Designing a minibinder for a SigE family sigma factor

Our target is a SigE family RNA polymerase sigma factor from Actinomycetes.

The target sequence is: MDFHEYVVTRRQPLLRLAYLLTGDAHLAEDVVQTALLRAFRQWRRVSRADQPDAYVRRMVVNVYIDGKRRRSSTEAPTAPADLPAPAQHDHTDAQAERSVMWTALAGLPRVQRAVLVLRFYEDLDDARIAEVLGSTPSTVRSNASRALATLRKERTRV

The starting binder is: GKEEIERELANFRARRERNRRKFSDFLERVAEKGSMSEEDELRHAELTMAGPILTYAVEELEAAQ

Predicted complex (target, then binder):
């Protein structure tokens, strides 16, 4: 698969991941664009990896994590521009659950948010998450535990 | 393509159903105990966060069809 074919087929999945990580459509677009440029520069290496899509998803996550060091200038959250509108009238309880989810994720440090997204959205175990983040399974477990403790406190705040 | 979207959607739906079952089993066990330990509170937070993330994935893929 050449790079153009990859982008055509995989850009939308990458945007869905990036939106979960950032909570912001403009930031998600920036994260994916940066990751795809890195993948393009290394496409020979990426396309020869055991799982090229997993390699690119790792680049997306790492661009997101590095973003806090480069100052995000986004002031207000925005819905993803490239994602279809949700089925609004059929999912009133789902709308409430998503709002709670977005608020909870927004309260987490970037690495902790990435751990939960990789675990529940990407379905990765701790060893795989550690490989993505350049850490250890013990560190991944600790970040997950702290993230969940934060979510527990927010649930009891009312 | 369409085959990939359908495959991903089936995968996320199965994972969402598994999480719903785990959550139901967890609640039954806690009800039988009559209390929640510190570990139970973290498990509850885990199951509570996993559900909306999987629903997000299912809804986005359904809309993409």
């Amino acid at each position: 698969m050449d790079f153009h074919e990859y982008v055509v087929t995989r850009r939308q999945p990458l945007l869905r991941l990036a939106y979960l990580l950032t909570g912001d459509a403009h930031l998600a677009e920036d994260v994916v664009q940066t990751a795809l440029l890195r993948a393009f520069r290394q496409w020979r290496r990426v396309s020869r990896a055991d799982q090229p899509d997993a390699y690119v998803r790792r680049m997306v996550v790492n661009v997101y994590i590095d973003g806090k060091r480069r100052r995000s200038s986004t002031e207000a959250p925005t819905a993803p521009a490239d994602l279809p509108a949700p089925a609004q009238h059929d999912h009133t309880d789902a709308q409430a659950e998503r709002s709670v989810m977005w608020t909870a994720l927004a309260g987490l440090p970037r690495v902790q948010r990435a751990v939960l997204v990789l675990r529940f959205y990407e379905d990765l175990d701790d060893a795989r998450i550690a490989e993505v983040l350049g850490s250890t399974p013990s560190t991944v477990r600790s970040n997950a535990s702290r993230a969940l403790a934060t979510l527990r406190k927010e649930r009891t705040r009312v | 393509g369409k085959e990939e979207i359908e495959r991903e959607l089936a995968n996320f739906r199965a994972r969402r159903e598994r999480n719903r079952r785990k959550f139901s089993d967890f609640l039954e066990r806690v009800a039988e105990k009559g209390s929640m330990s510190e570990e139970d509170e973290l498990r509850h937070a885990e199951l509570t966060m996993a559900g909306p993330i999987l629903t997000y994935a299912v809804e986005e893929l359904e809309a993409a069809q």

Every structure and outcome here is predicted by a structural model, plausible but untested by experiment.

Let's begin with M49Q, in the binder's second helix. Predicted binding is greatly reduced. M49 rests against the target's L105, F120 and L151, and with glutamine the model cannot place the binder with confidence. A polar amide probably pays to shed its water here and finds nothing to bond with in return.

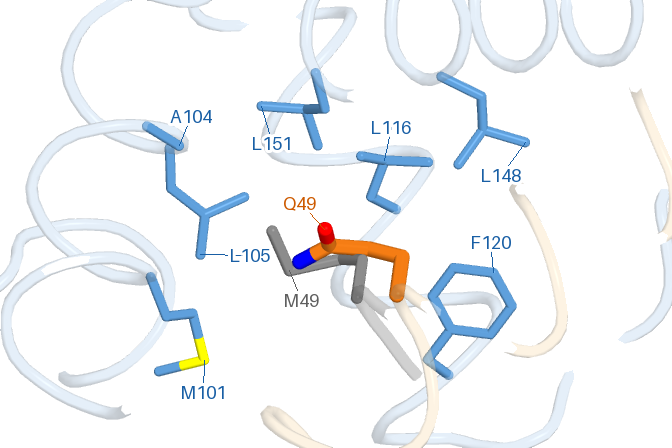
M49Q near the target's L105, F120 and L151, with the old side chain in gray, the new one in orange and target residues in blue. Here and below, any dashes link polar atoms that lie close in one sampled model; some don't hold up in repeat predictions, and the text doesn't count them.

Over in the first helix, R15K sharply reduces predicted binding. The binder's arginine hydrogen-bonds to the backbone of target F120 and Y121 and forms a salt bridge with D123. Lysine merely leans on D123. It keeps the charge, so what seems to matter is arginine's broad, hydrogen-bonding tip.

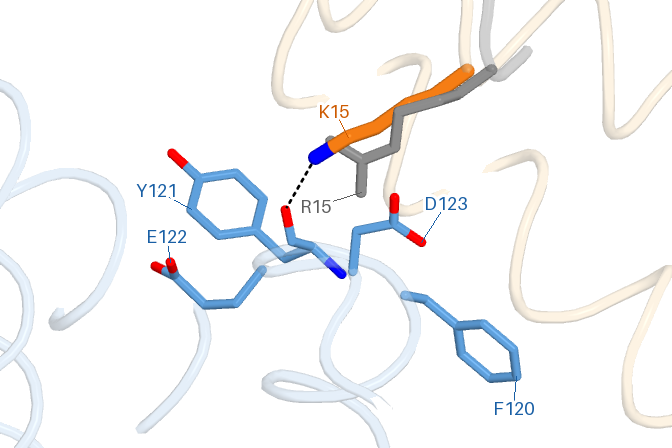
R15K beside target residues F120, Y121 and D123.

With E8S, earlier in that helix, predicted binding is again much reduced. The binder's E8 pairs with the target's R10, while the short, neutral serine makes no lasting contact. Binder M49 also slips off target L105, so the cost may go beyond one charge pair.

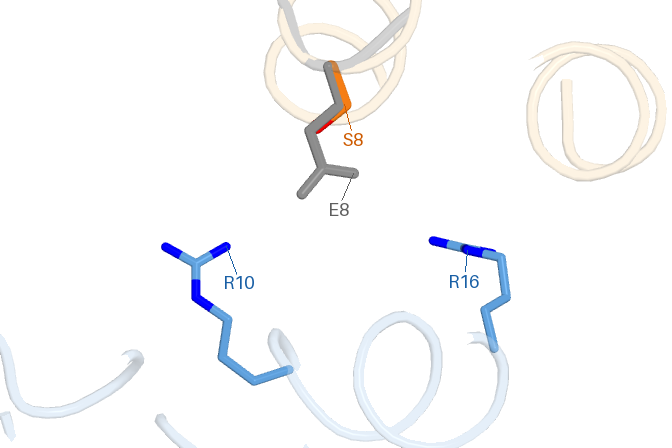
E8S with the target's R10 and R16.

One turn along, we try F12Q, and predicted binding is reduced. The phenylalanine lies against the target's Y121, and glutamine gives that contact up. The bridge from binder E8 to target R10 goes too. The ring likely helps seat the first helix.

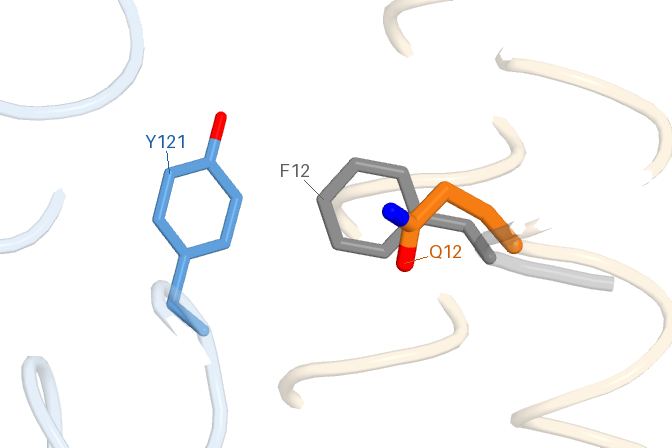
F12Q next to target Y121.

Back on the second helix, H44F brings a large reduction in predicted binding. Both rings lie against the target's R155, but only histidine can accept a hydrogen bond from it. That bond appears important, and a new salt bridge from binder E41 to target R152 does not make up for it.

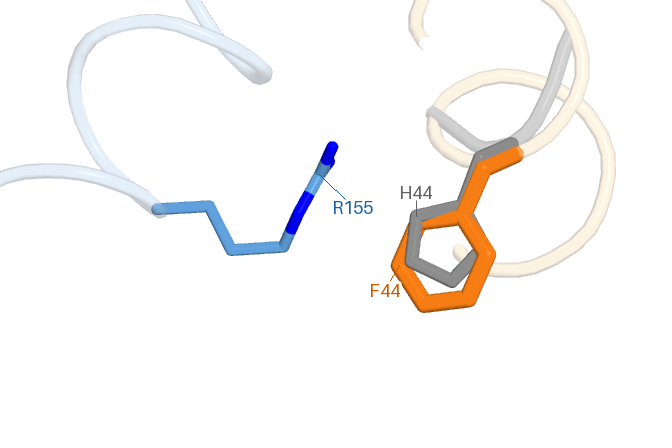
H44F alongside target R155.

Our next candidate carries L54F, in the same helix, and its predicted binding is reduced. Leucine only grazes the target's F120, and phenylalanine does no more. Meanwhile, binder E8, R15 and H44 lose polar links to target R10, Y121 and R155, which suggests the extra bulk unsettles the fit.

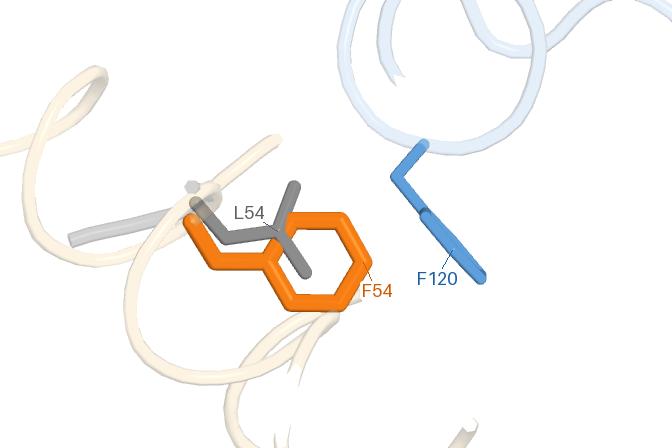
L54F near target F120.

Now consider M49I. Predicted binding is improved. Isoleucine keeps the contacts with target L105 and L151 and trades F120 for M101. Unlike glutamine, it is nonpolar, and being branched and stiffer than methionine, it may settle into this greasy patch at less cost. We carry it forward in the best design so far.

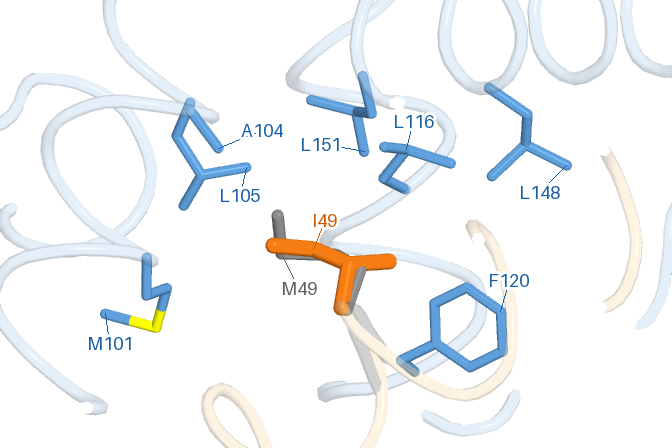
M49I among the target's M101, L105, F120 and L151.

On that background, L54W leaves predicted binding greatly reduced. Where leucine hardly reaches target F120, tryptophan presses against it and hydrogen-bonds to its backbone. Those gains do not explain the result. Since phenylalanine also fares poorly, a large ring may simply be hard to accommodate here.

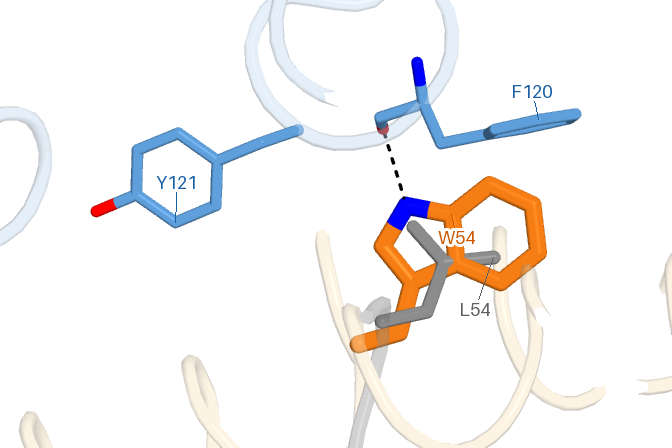
L54W with target residues F120 and Y121.

What about reversing a charge on the second helix, with E46K? Predicted binding is reduced. Both side chains lie along the target's F120 and L148, but glutamate forms a salt bridge with R119, whereas lysine brings a positive charge up to that arginine. Repulsion is the likely cause.

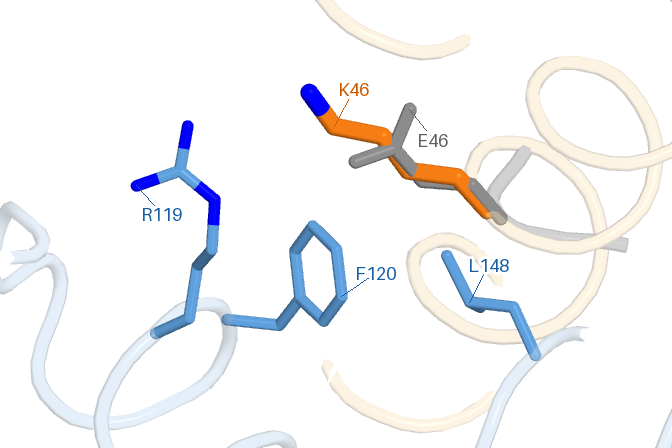
E46K beside the target's R119, F120 and L148.

Further along the helix comes I53F, for which predicted binding is greatly reduced. Isoleucine sits against target M101, F120 and Y121. Phenylalanine leaves Y121 and reaches to L20, L105, L116 and V117, while the binder's I49 loses M101 and L105. The ring seems to crowd out its neighbor, so touching more of the target need not mean fitting better.

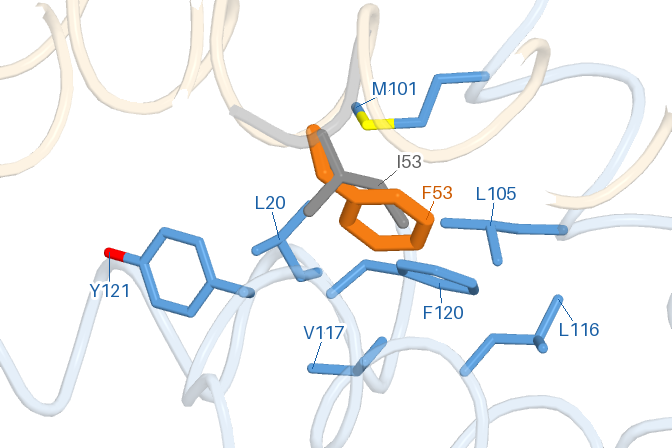
I53F among target residues L20, M101, L105, L116, V117, F120 and Y121.

Next door, P52G gives improved predicted binding. Proline rests on the target's E97 and M101, which glycine scarcely touches. Yet the binder's I49 now reaches target L116 and F120, although binder A45 lets go of target L148. Proline lacks the backbone NH that a helix uses for hydrogen bonding, so removing it may let the helix settle more closely. The best design so far now carries M49I and P52G.

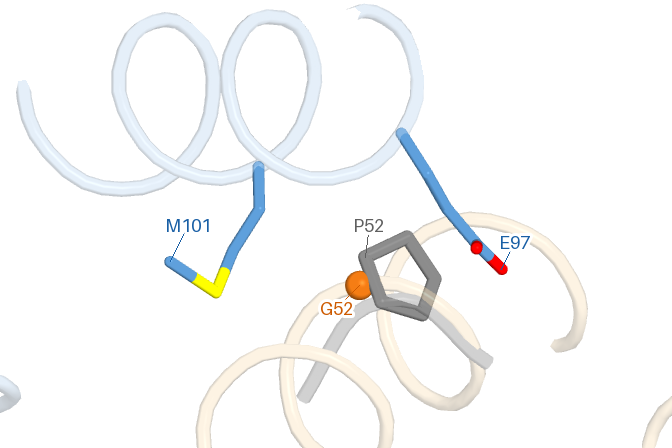
P52G near the target's E97 and M101.

A turn further on, Y56K cuts predicted binding steeply. The tyrosine nestles among target Y19, L20, M101, W102 and Y121 and hydrogen-bonds to the backbone of R16. Lysine retains only M101 and W102, and binder E60 loses its bridge to target R98. A thin, charged chain is probably a poor filling for this aromatic pocket.

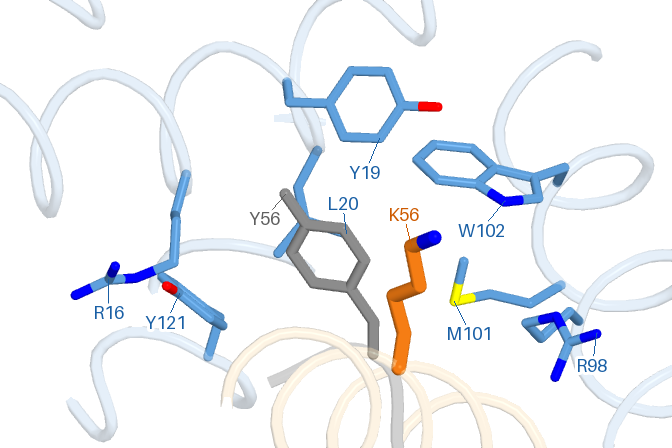
Y56K amid target residues R16, Y19, L20, M101, W102 and Y121.

We return to the first helix for R15D, and predicted binding is reduced. Arginine's bonds to the backbone of target F120 and Y121 disappear, and the binder docks differently, with aspartate pairing with target R155. An acid cannot donate those bonds and is presumably unwelcome beside the target's D123.

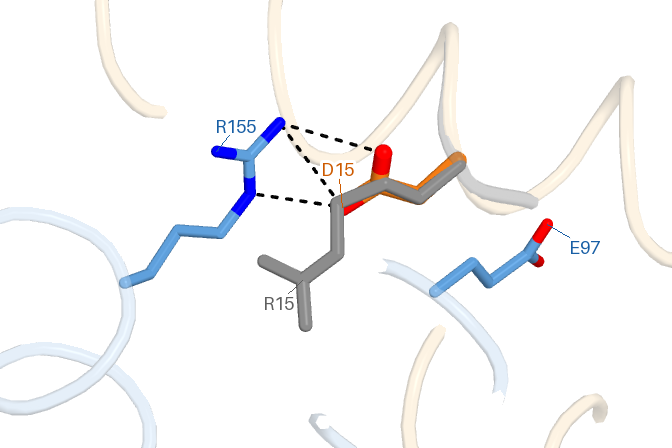
R15D with target E97 and R155, the old binder laid onto the new pose.

For the candidate with Y56W, predicted binding is essentially unchanged. Tryptophan keeps tyrosine's nonpolar contacts but loses the hydrogen bond to target R16, and the binder's salt bridges to target R98 and R152 drop away. Set beside the lysine result, this suggests that filling the pocket with a ring matters more than the hydroxyl does. We keep tyrosine.

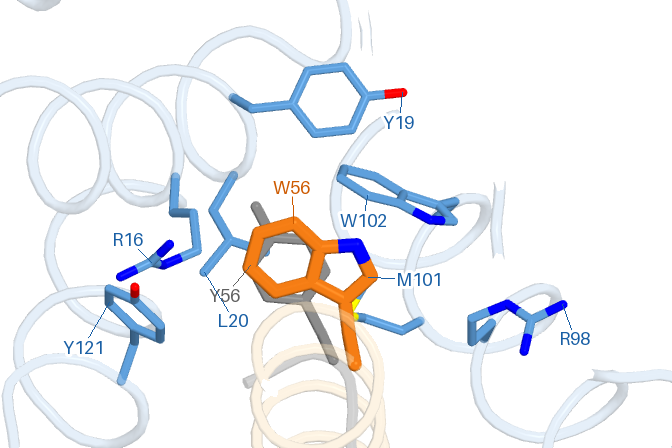
Y56W surrounded by the target's R16, Y19, L20, M101, W102 and Y121.

Near the start of the second helix, E41Y leaves predicted binding about where it was. Tyrosine still lies against the target's R152, without glutamate's salt bridge. Either that bridge is worth little or the ring compensates for it. The glutamate stays.

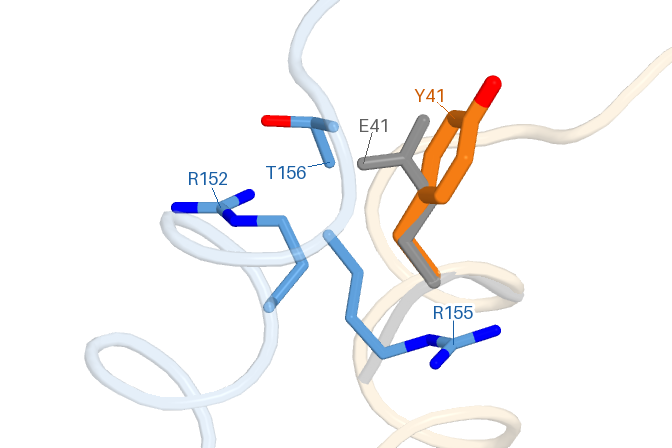
E41Y near target R152, R155 and T156.

Then we take R15I, and predicted binding is far lower. Isoleucine cannot make arginine's hydrogen bonds to target F120 and Y121. The binder again shifts to a different pose, with I15 against target V100. Positive, negative and nonpolar replacements all fall short, which points to those backbone bonds as an anchor.

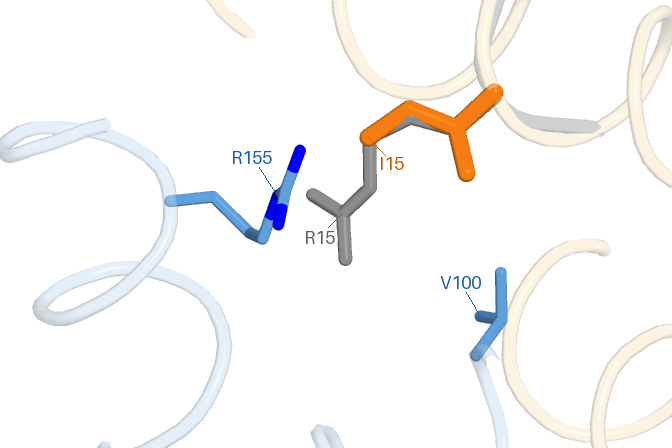
R15I with target V100 and R155, the old binder laid onto the new pose.

That leaves the design with M49I and P52G as the best overall. Its modelled interface is confident, and its predicted binding is greatly improved over the start.

Its sequence is: GKEEIERELANFRARRERNRRKFSDFLERVAEKGSMSEEDELRHAELTIAGGILTYAVEELEAAQ

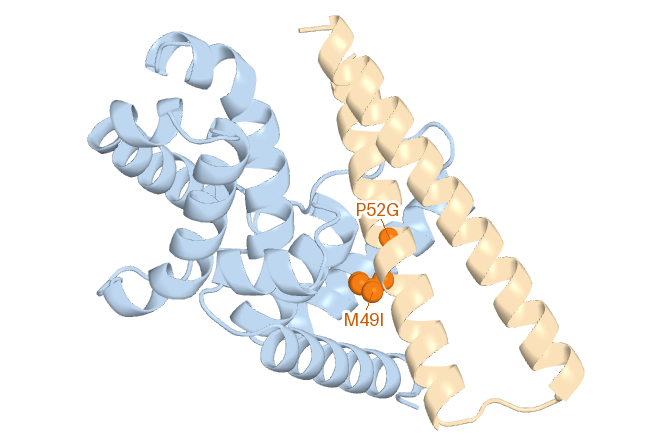
The final complex, with the target in pale blue, the binder in pale orange and the edited positions, M49I and P52G, as orange spheres.

So what does this target want? The predictions favor a closely fitted nonpolar core on the binder's second helix, facing the target's M101, L105, F120, Y121 and L151. That means isoleucine at binder positions 49 and 53, glycine over proline at 52, and tyrosine or tryptophan at 56. On the first helix, they favor keeping F12 against target Y121.

Around that core, they favor specific hydrogen bonds, from binder R15 to the backbone of target F120 and Y121, and between binder H44 and target R155. Glutamate is preferred at binder positions 8 and 46, though neither salt bridge persists in the final model, while position 41 accepts glutamate or tyrosine.

The things to avoid, by these predictions, are glutamine at binder positions 12 and 49, lysine at 46 and 56, the loss of R15 or H44, and large rings at 53 and 54, even when they add contacts.